# Nanobody design review: a Hyphomonas toxin

Target, a toxin from Hyphomonas (possibly a single domain): MNIDFSREAEADIAAINRNGIRLFGVQQAQKYATEMAEAFRFIAEYPLASPVRNELDRPVRVRLFGSHVILYEIREEVALILRIRHGHEDWSAD

Starting nanobody, numbered sequentially along the chain: QVQLQESGGGLVQPGGSLRLSCAASGSIFSILLMGWYRQAPGKQREQVATIVSSRVEFYADSVKGRFTISRDNAKNTVYLQMNSLKPEDTAVYYCNAILFHPGRPPTTSWGQGTQVTVSS

Here is the predicted structure of the unmutated complex.
């Protein structure tokens, strides 16, 4: 299945990469970006395997990698990546 | 496995312009994330600009308003237009890409670097 990215997901990818470079250096950030791309490959190969969160009107699926969560949905034979959120963002609201 | 080819570096006077290119030749992979980086002698490699998929750019504060990243998806090529060049921009410029294709292992690759020298 083909993958596409929302504008917000593209911004999330860029921010994750920038933050990784700032905190851990270029080499480690590139390793993490490769792990993220592997998660996208899994979604493309097995788009229905990840659990659905039916919180409102549409099925949003959740895939974990590292310390992040990929939110995606399936639209017309495309897996649309909606957001990529840090798993600890809910804990650090303060 | 995938080779990145940088080009467009050279010697230029302050205030001049250069256009760098980075191509993923002959690949079925698309560029998921591509960044331009630079390394001056004795310094750590720093991120200059980033493009993700088809949009969203990052620019280092030192290059904002002077450098522009763009892509040509049909050629699997990303560009860095560098205007109003300063001696502080002197460095080896590298491209790095995360490459994606459904059903294939993702890959990451660095170019060999292209020298940019800005001097009077």
């Amino acid at each position: 299945m083909n993958i596409d990215f929302s504008r917000e997901a593209e911004a999330d990818i860029a921010a994750i990469n920038r933050n990784g470079i700032r905190l851990f250096g270029v080499q480690q950030a590139q390793k993490y970006a490769t792990e993220m791309a592997e998660a996208f490959r899994f979604i493309a190969e097995y788009p229905l395997a990840s659990p659905v969160r039916n919180e409102l009107d549409r099925p949003v699926r959740v895939r974990l990698f590292g310390s992040h969560v990929i939110l995606y949905e399936i639209r017309e034979e495309v897996a649309l990546i909606l957001r990529i959120r840090h798993g600890h963002e809910d804990w650090s609201a303060d | 496995q995938v080779q990145l080819q940088e080009s467009g570096g050279g010697l230029v006077q302050p205030g001049g312009s250069l256009r760098l290119s980075c191509a993923a030749s002959g690949s079925i992979f698309s560029i998921l994330l591509m960044g331009w980086y630079r390394q001056a002698p004795g310094k750590q490699r720093e991120q200059v600009a980033t493009i993700v998929s088809s949009r969203v750019e990052f620019y280092a504060d030192s290059v904002k308003g002077r450098f522009t990243i763009s892509r040509d998806n049909a050629k699997n090529t990303v560009y860095l237009q560098m205007n109003s060049l300063k001696p502080e921009d002197t460095a080896v410029y590298y491209c790095n890409a995360i490459l994606f294709h459904p059903g294939r292992p993702p890959t990451t690759s660095w170019g060999q670097g292209t020298q940019v020298t800005v001097s009077s």

All structures and outcomes here are computed, and none is measured.

## 1. V56D + P102L

In the binder, V56 (CDR2) has no lasting target contact, while P102 (CDR3) rests on target A44. The model says the pair greatly weakens the interface, so the starting design remains the parent.

The binder shifts. D56 forms a salt bridge with target R22 and L102 grazes target I3, but binder L32 leaves target F5 and F40. Here the losses may outweigh the new charge pair.

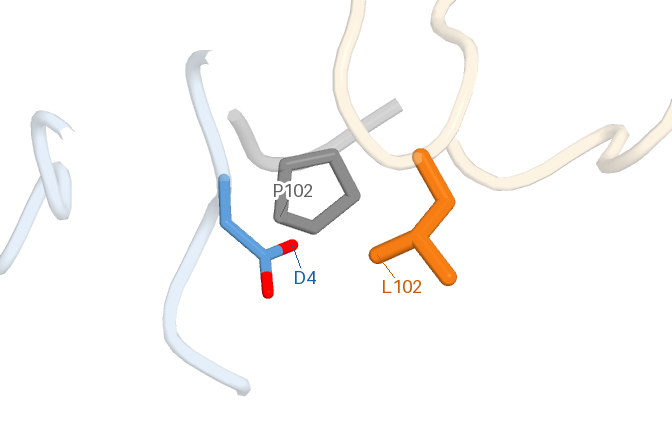
P102L near target D4, with the old binder overlaid on the new pose (old side chain gray, new orange, target blue). In every panel, a dashed line is a polar contact in that particular model; the discussion ignores those that don't recur across predictions.

## 2. V56K + G103A

V56 is unengaged, and G103 (CDR3) skims target E45. Predicted binding is essentially unchanged, and the parent stays.

K56 reaches target A11 and A103 brushes target R41, while binder R55 leaves target E10. These small trades seem to cancel.

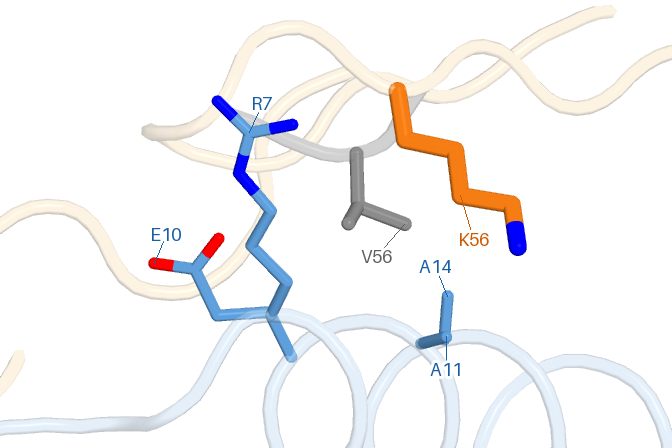
V56K with target R7, E10, A11 and A14.

## 3. V52K + V56Y + P106I

V52 (CDR2) lies against target E10, I13 and A14, V56 is free, and P106 (CDR3) covers target A37 and E38. The changes leave a much weaker predicted binder and are dropped.

No reliable complex emerges. Lysine may be too long for the site at 52, and isoleucine removes proline's backbone constraint.

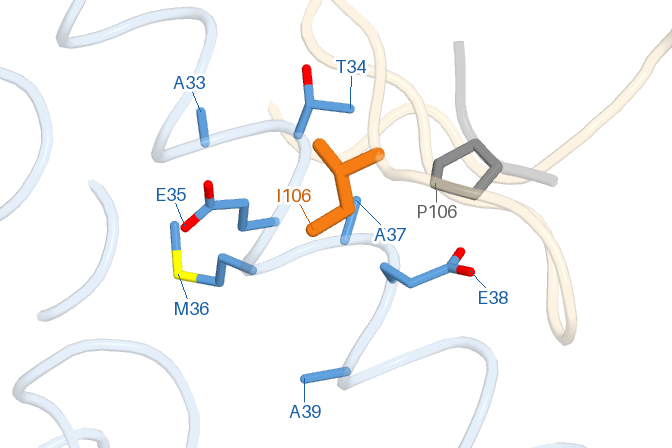
P106I overlaid on the parent's pose, near target A37 and E38.

## 4. T50D + S54I + F100I + P105S

In CDR2, T50 is unengaged and S54 hydrogen-bonds to target E10. In CDR3, F100 meets target I3, F40 and R41, and P105 grazes target E38 and R41. The computed verdict is an impaired binder, so the parent stays.

I54 loses the hydrogen bonds, I100 trades target I3 for A37, and D50 and S105 make only glancing contact. The lost bonds and aromatic ring could both matter.

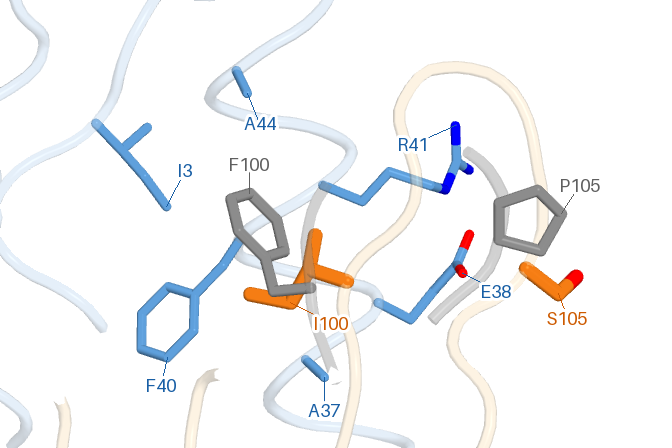
F100I + P105S with target I3, E38, F40 and R41.

## 5. L33N + V52F + R55I + N96P

L33 (CDR1) touches target N17, V52 sits by target I13, R55 (CDR2) meets target R7 and E10, and N96 (CDR3) hydrogen-bonds to target Q30. The set is predicted to reduce affinity sharply and is discarded.

The model cannot place this variant confidently. Proline cannot reproduce asparagine's side-chain bond, and F52 may crowd the target helix.

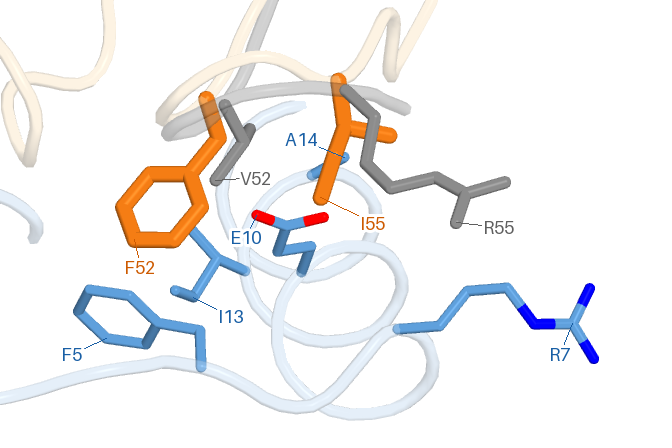
V52F + R55I overlaid on the parent's pose, near target R7, E10 and I13.

## 6. L32R + S53A + N96D + I98Y

L32 (CDR1) contacts target F5, A37 and F40, and I98 (CDR3) contacts target A33. S53 (CDR2) and N96 hydrogen-bond to target E10 and Q30, respectively. Put simply, this variant is expected to stick far less tightly, and the parent stays.

Its placement is uncertain. Plausible costs include putting a charge on a hydrophobic patch and removing serine's hydroxyl.

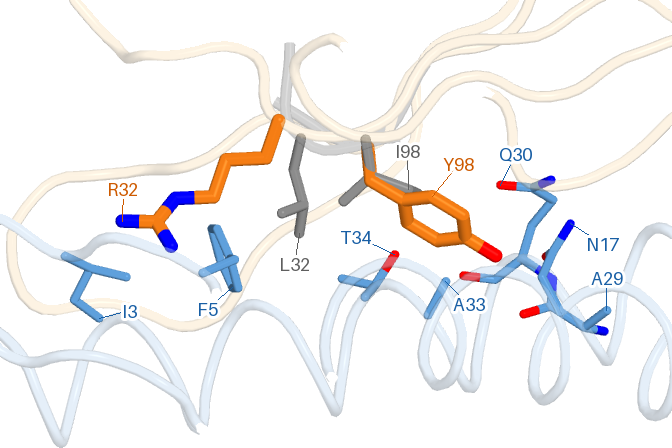
L32R + I98Y overlaid on the parent's pose, near target F5 and A33.

## 7. S53T + R55D + F100L + R104D

S53 and R55 meet target E10, F100 lies against target I3, F40 and R41, and R104 (CDR3) skims target R41. The model says the interface weakens severely, so nothing carries forward.

No dependable pose results. D55 might repel target E10, and L100 offers less surface than phenylalanine.

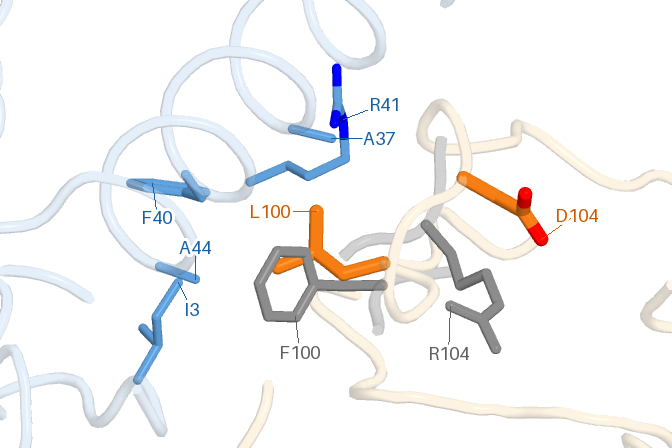
F100L + R104D with target I3, F40 and R41.

## 8. S30I + V52T

S30 (CDR1) makes no regular contact, while V52 touches target E10, I13 and A14. Predicted binding increases, and this variant becomes the parent.

T52 hydrogen-bonds to target E10, and binder framework Q47 gains a bond to target N17. Threonine adds a hydroxyl at about valine's size, which likely suits the neighboring carboxylate. I30 remains unengaged, though its contribution is not separated.

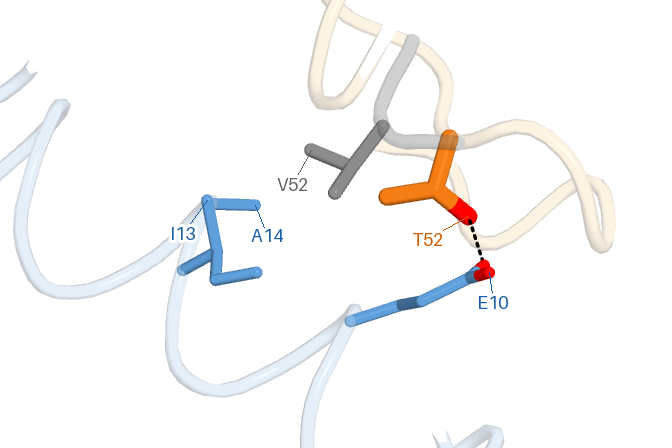
V52T with target E10, I13 and A14.

## 9. S53T + P106L + T108V

S53 bonds to target E10, P106 covers target T34, A37 and E38, and T108 (CDR3) touches target Q30. The changes leave a far weaker predicted binder and are dropped.

The complex is too uncertain to read. Losing proline may loosen CDR3 where it crosses the target helix.

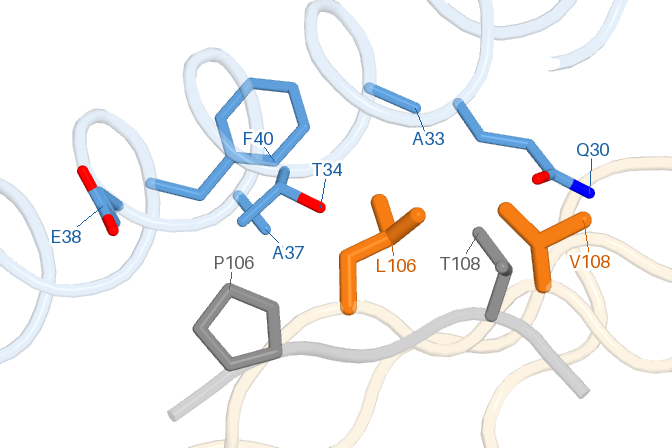
P106L + T108V with target Q30, T34, A37 and E38.

## 10. L33F + R104N

L33 sits against target A14 and N17, and R104 brushes target R41. The modelled verdict is a badly impaired binder, so the parent stays.

No convincing pose appears. Since R104 is peripheral, a poorly fitting ring at 33 is the likelier cause.

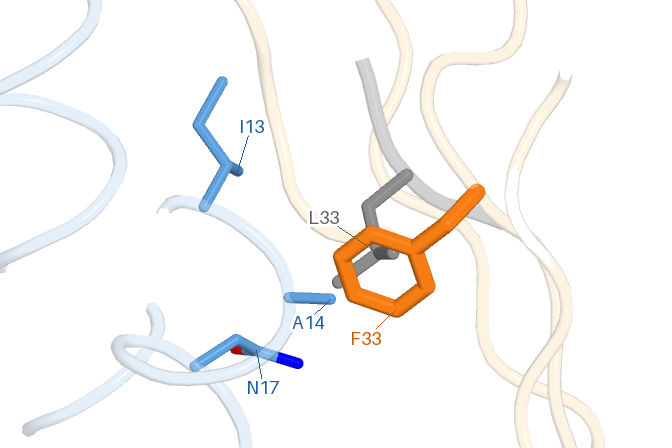
L33F with target I13, A14 and N17.

## 11. S53L + L99E

S53 hydrogen-bonds to target E10, and L99 (CDR3) grazes target A37. The pair is computed to be strongly affinity-reducing and is discarded.

L53 bonds to target E10 only through its backbone, and E99 finds no partner. Binder Q47 and N96 lose their bonds to target N17 and Q30. T108 picks up the latter, but the polar network probably suffers overall.

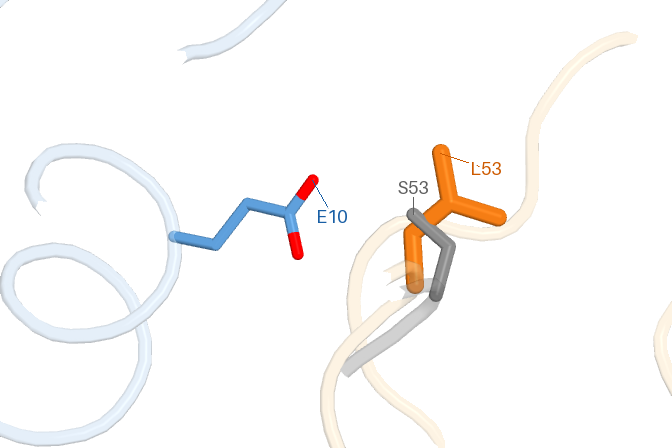
S53L with target E10.

## 12. N96L + I98W

N96 bonds to target Q30, and I98 rests on target A33. In short, the variant is expected to hold much less tightly, and the parent stays.

The model finds no trustworthy arrangement. Leucine cannot make the side-chain bond, and tryptophan may be too bulky opposite the alanine.

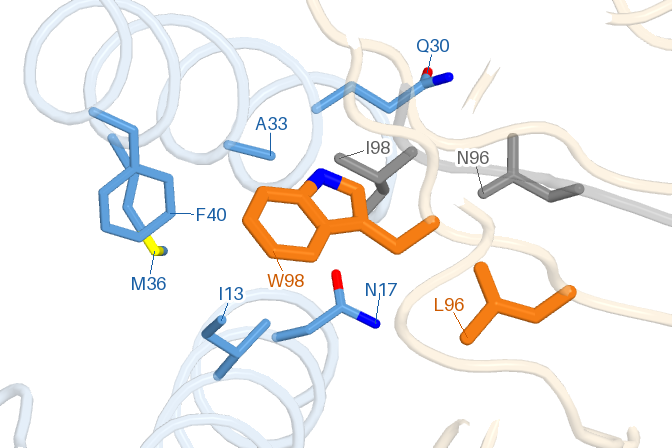
N96L + I98W with target N17, Q30 and A33.

## 13. L33M + I98M

L33 contacts target A14 and N17, while I98 contacts target A33. The model says these changes greatly weaken the interface, and neither is kept.

Docking becomes uncertain even though both positions stay hydrophobic, suggesting that branched shape matters at one or both.

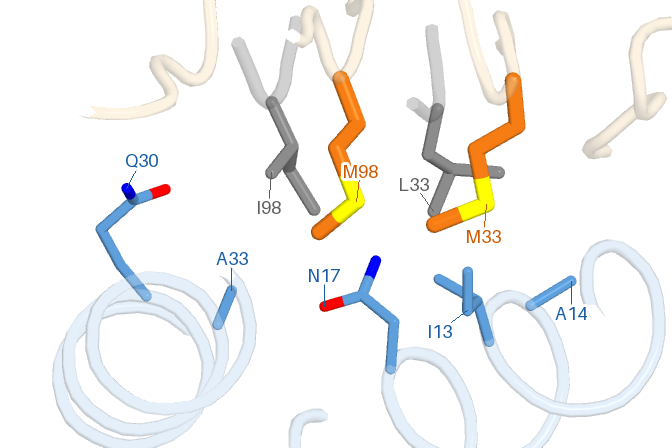
L33M + I98M with target A14, N17 and A33.

## 14. S53T + R104D + P106N + T108N

S53 bonds to target E10, R104 skims target R41, P106 covers target T34, A37 and E38, and T108 meets target Q30. Predicted binding decreases, so the parent stays.

D104 gains a backbone bond to target R41, and N108 keeps the Q30 contact. However, T53 loses its hydrogen bond and N106 disengages, which probably costs more.

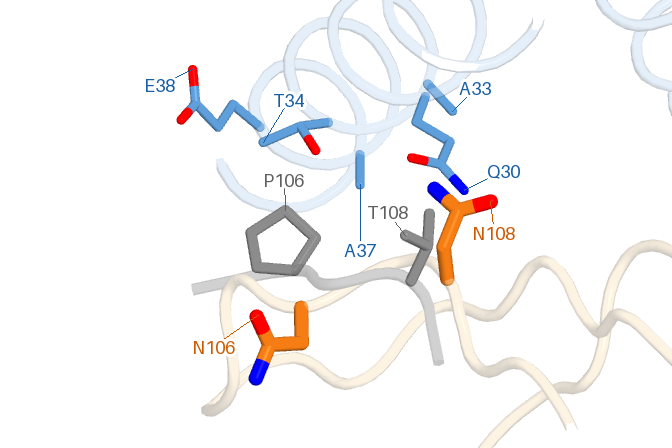
P106N + T108N with target Q30, T34, A37 and E38.

## 15. L32D + F58Y + P105S

L32 touches target F5 and F40, F58 (CDR2) lies along target R18, and P105 grazes target E38 and R41. The result is a much weaker predicted binder, which is set aside.

No pose is well supported. A carboxylate between the target's aromatic rings is the most plausible problem.

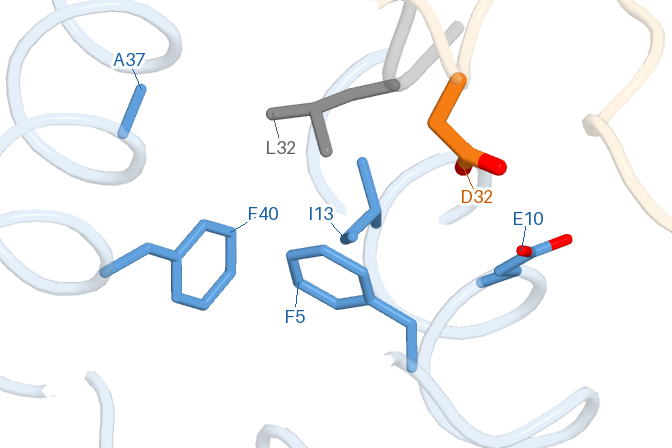
L32D overlaid on the parent's pose, near target F5 and F40.

## 16. V56I + P106L

V56 contacts target R7 and A11 in this parent, and P106 covers target T34, A37 and E38. The computed verdict is severe impairment, and the parent stays.

The binder cannot be placed reliably. V56I is conservative, so suspicion falls again on losing the proline.

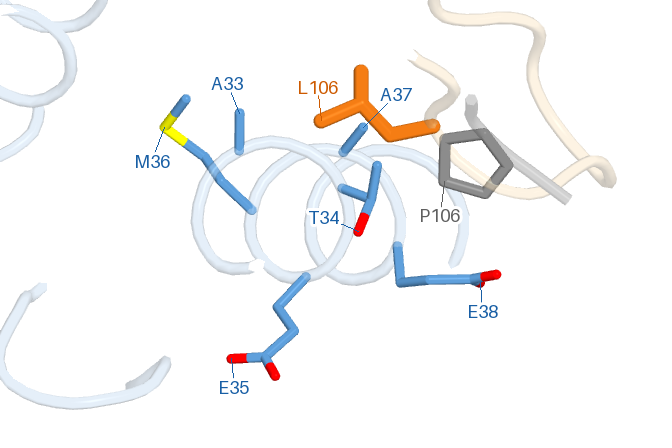
P106L overlaid on the parent's pose, near target T34, A37 and E38.

## 17. V56D + R104D + T108N

V56 meets target R7 and A11, R104 brushes target R41, and T108 touches target Q30. The set is predicted to enhance affinity and becomes the parent.

The binder repositions, with D56 forming a salt bridge to target R18. D104 is unengaged and N108 grazes target T34. Binder I30 takes over target F5, while L32 moves to target I13 and N17. The charge pair likely helps, although round 1 shows that D56 guarantees nothing.

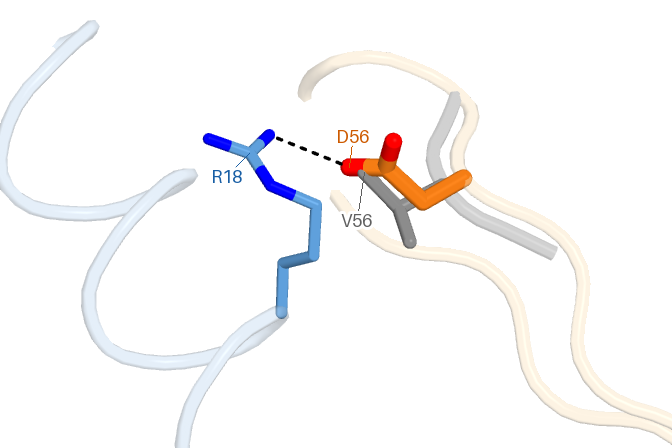
V56D near target R18, with the old binder overlaid on the new pose.

## 18. T52N + T107P

T52 now rests on target N17 and R18, and T107 (CDR3) on target A37. Put simply, the variant is expected to stick far less tightly, and both changes are dropped.

P107 adds target T34, but N52 makes only faint contact. Binder T50 and F58 also lose target V26 and R22, respectively, so a loosened CDR2 may be responsible.

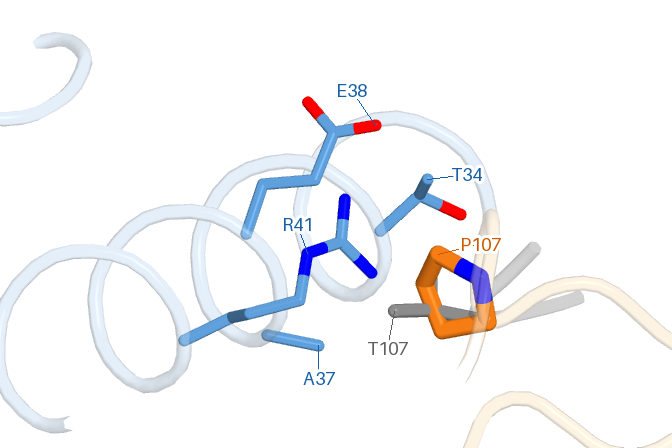
T107P with target T34, A37, E38 and R41.

## 19. L32P + S54A + P102L + T107P

L32 touches target I13, A33 and M36 and bonds to target N17 through its backbone. S54 skims target A14 and R18, P102 is free, and T107 meets target A37. The model says the set strengthens the interface, and it is kept.

L102 contacts target R41 and A44, with a backbone bond to R41, while P107 spans target T34, A37 and E38. P32 and A54 touch only lightly, but binder F29 gains target F5 and F100 gains target I13. Broader CDR3 contact probably helps, though no change is isolated. P107's presence here points to T52N as round 18's liability.

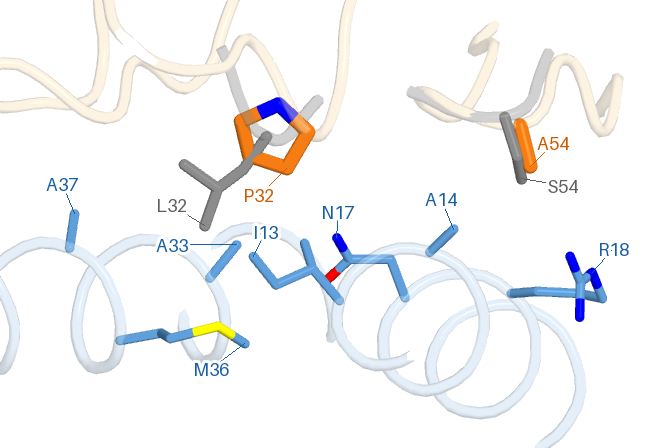
L32P + S54A with target I13, A14, N17 and R18.

## What the target favors

The best design combines rounds 8, 17 and 19, with a confidently modelled interface and far better predicted binding than the start: QVQLQESGGGLVQPGGSLRLSCAASGSIFIIPLMGWYRQAPGKQREQVATITSARDEFYADSVKGRFTISRDNAKNTVYLQMNSLKPEDTAVYYCNAILFHLGDPPPNSWGQGTQVTVSS

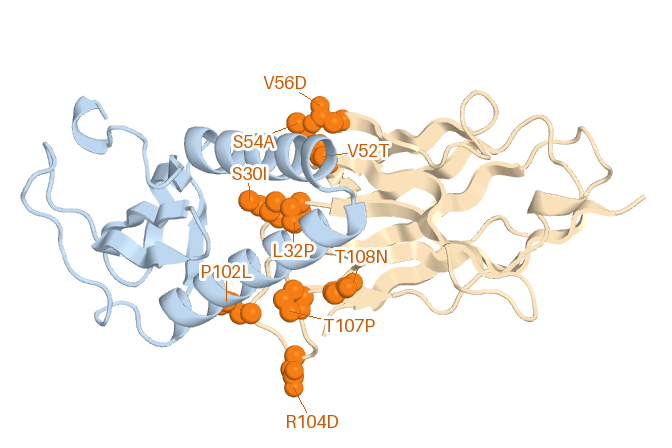
The final complex, target pale blue and binder pale orange, with side chains changed from the start as orange spheres.

The predictions favor hydrophobic coverage of the target's strand and helices. Binder F29 and I30 cover target F5, aromatic F100 meets target I13, M36, A37 and F40, and branched I98 fits against target A33. Nonpolar L102 and P107 extend along the helix bearing target T34 to A44.

Polar partners complete the site. Acidic D56 pairs with target R18, beside F58 against target R18, I21 and R22. Binder N96 and framework Y37 hydrogen-bond to target Q30, and the backbone of binder 101–103 bonds to target R41.

The predictions disfavor charge at binder 32, side chains larger than threonine at 52, and replacing L33, S53, N96, I98, F100 or P106. These cautions all come from combined changes, so individual blame is uncertain. Context also matters: V56D and P102L fare poorly together in the starting design, yet both belong to the best one.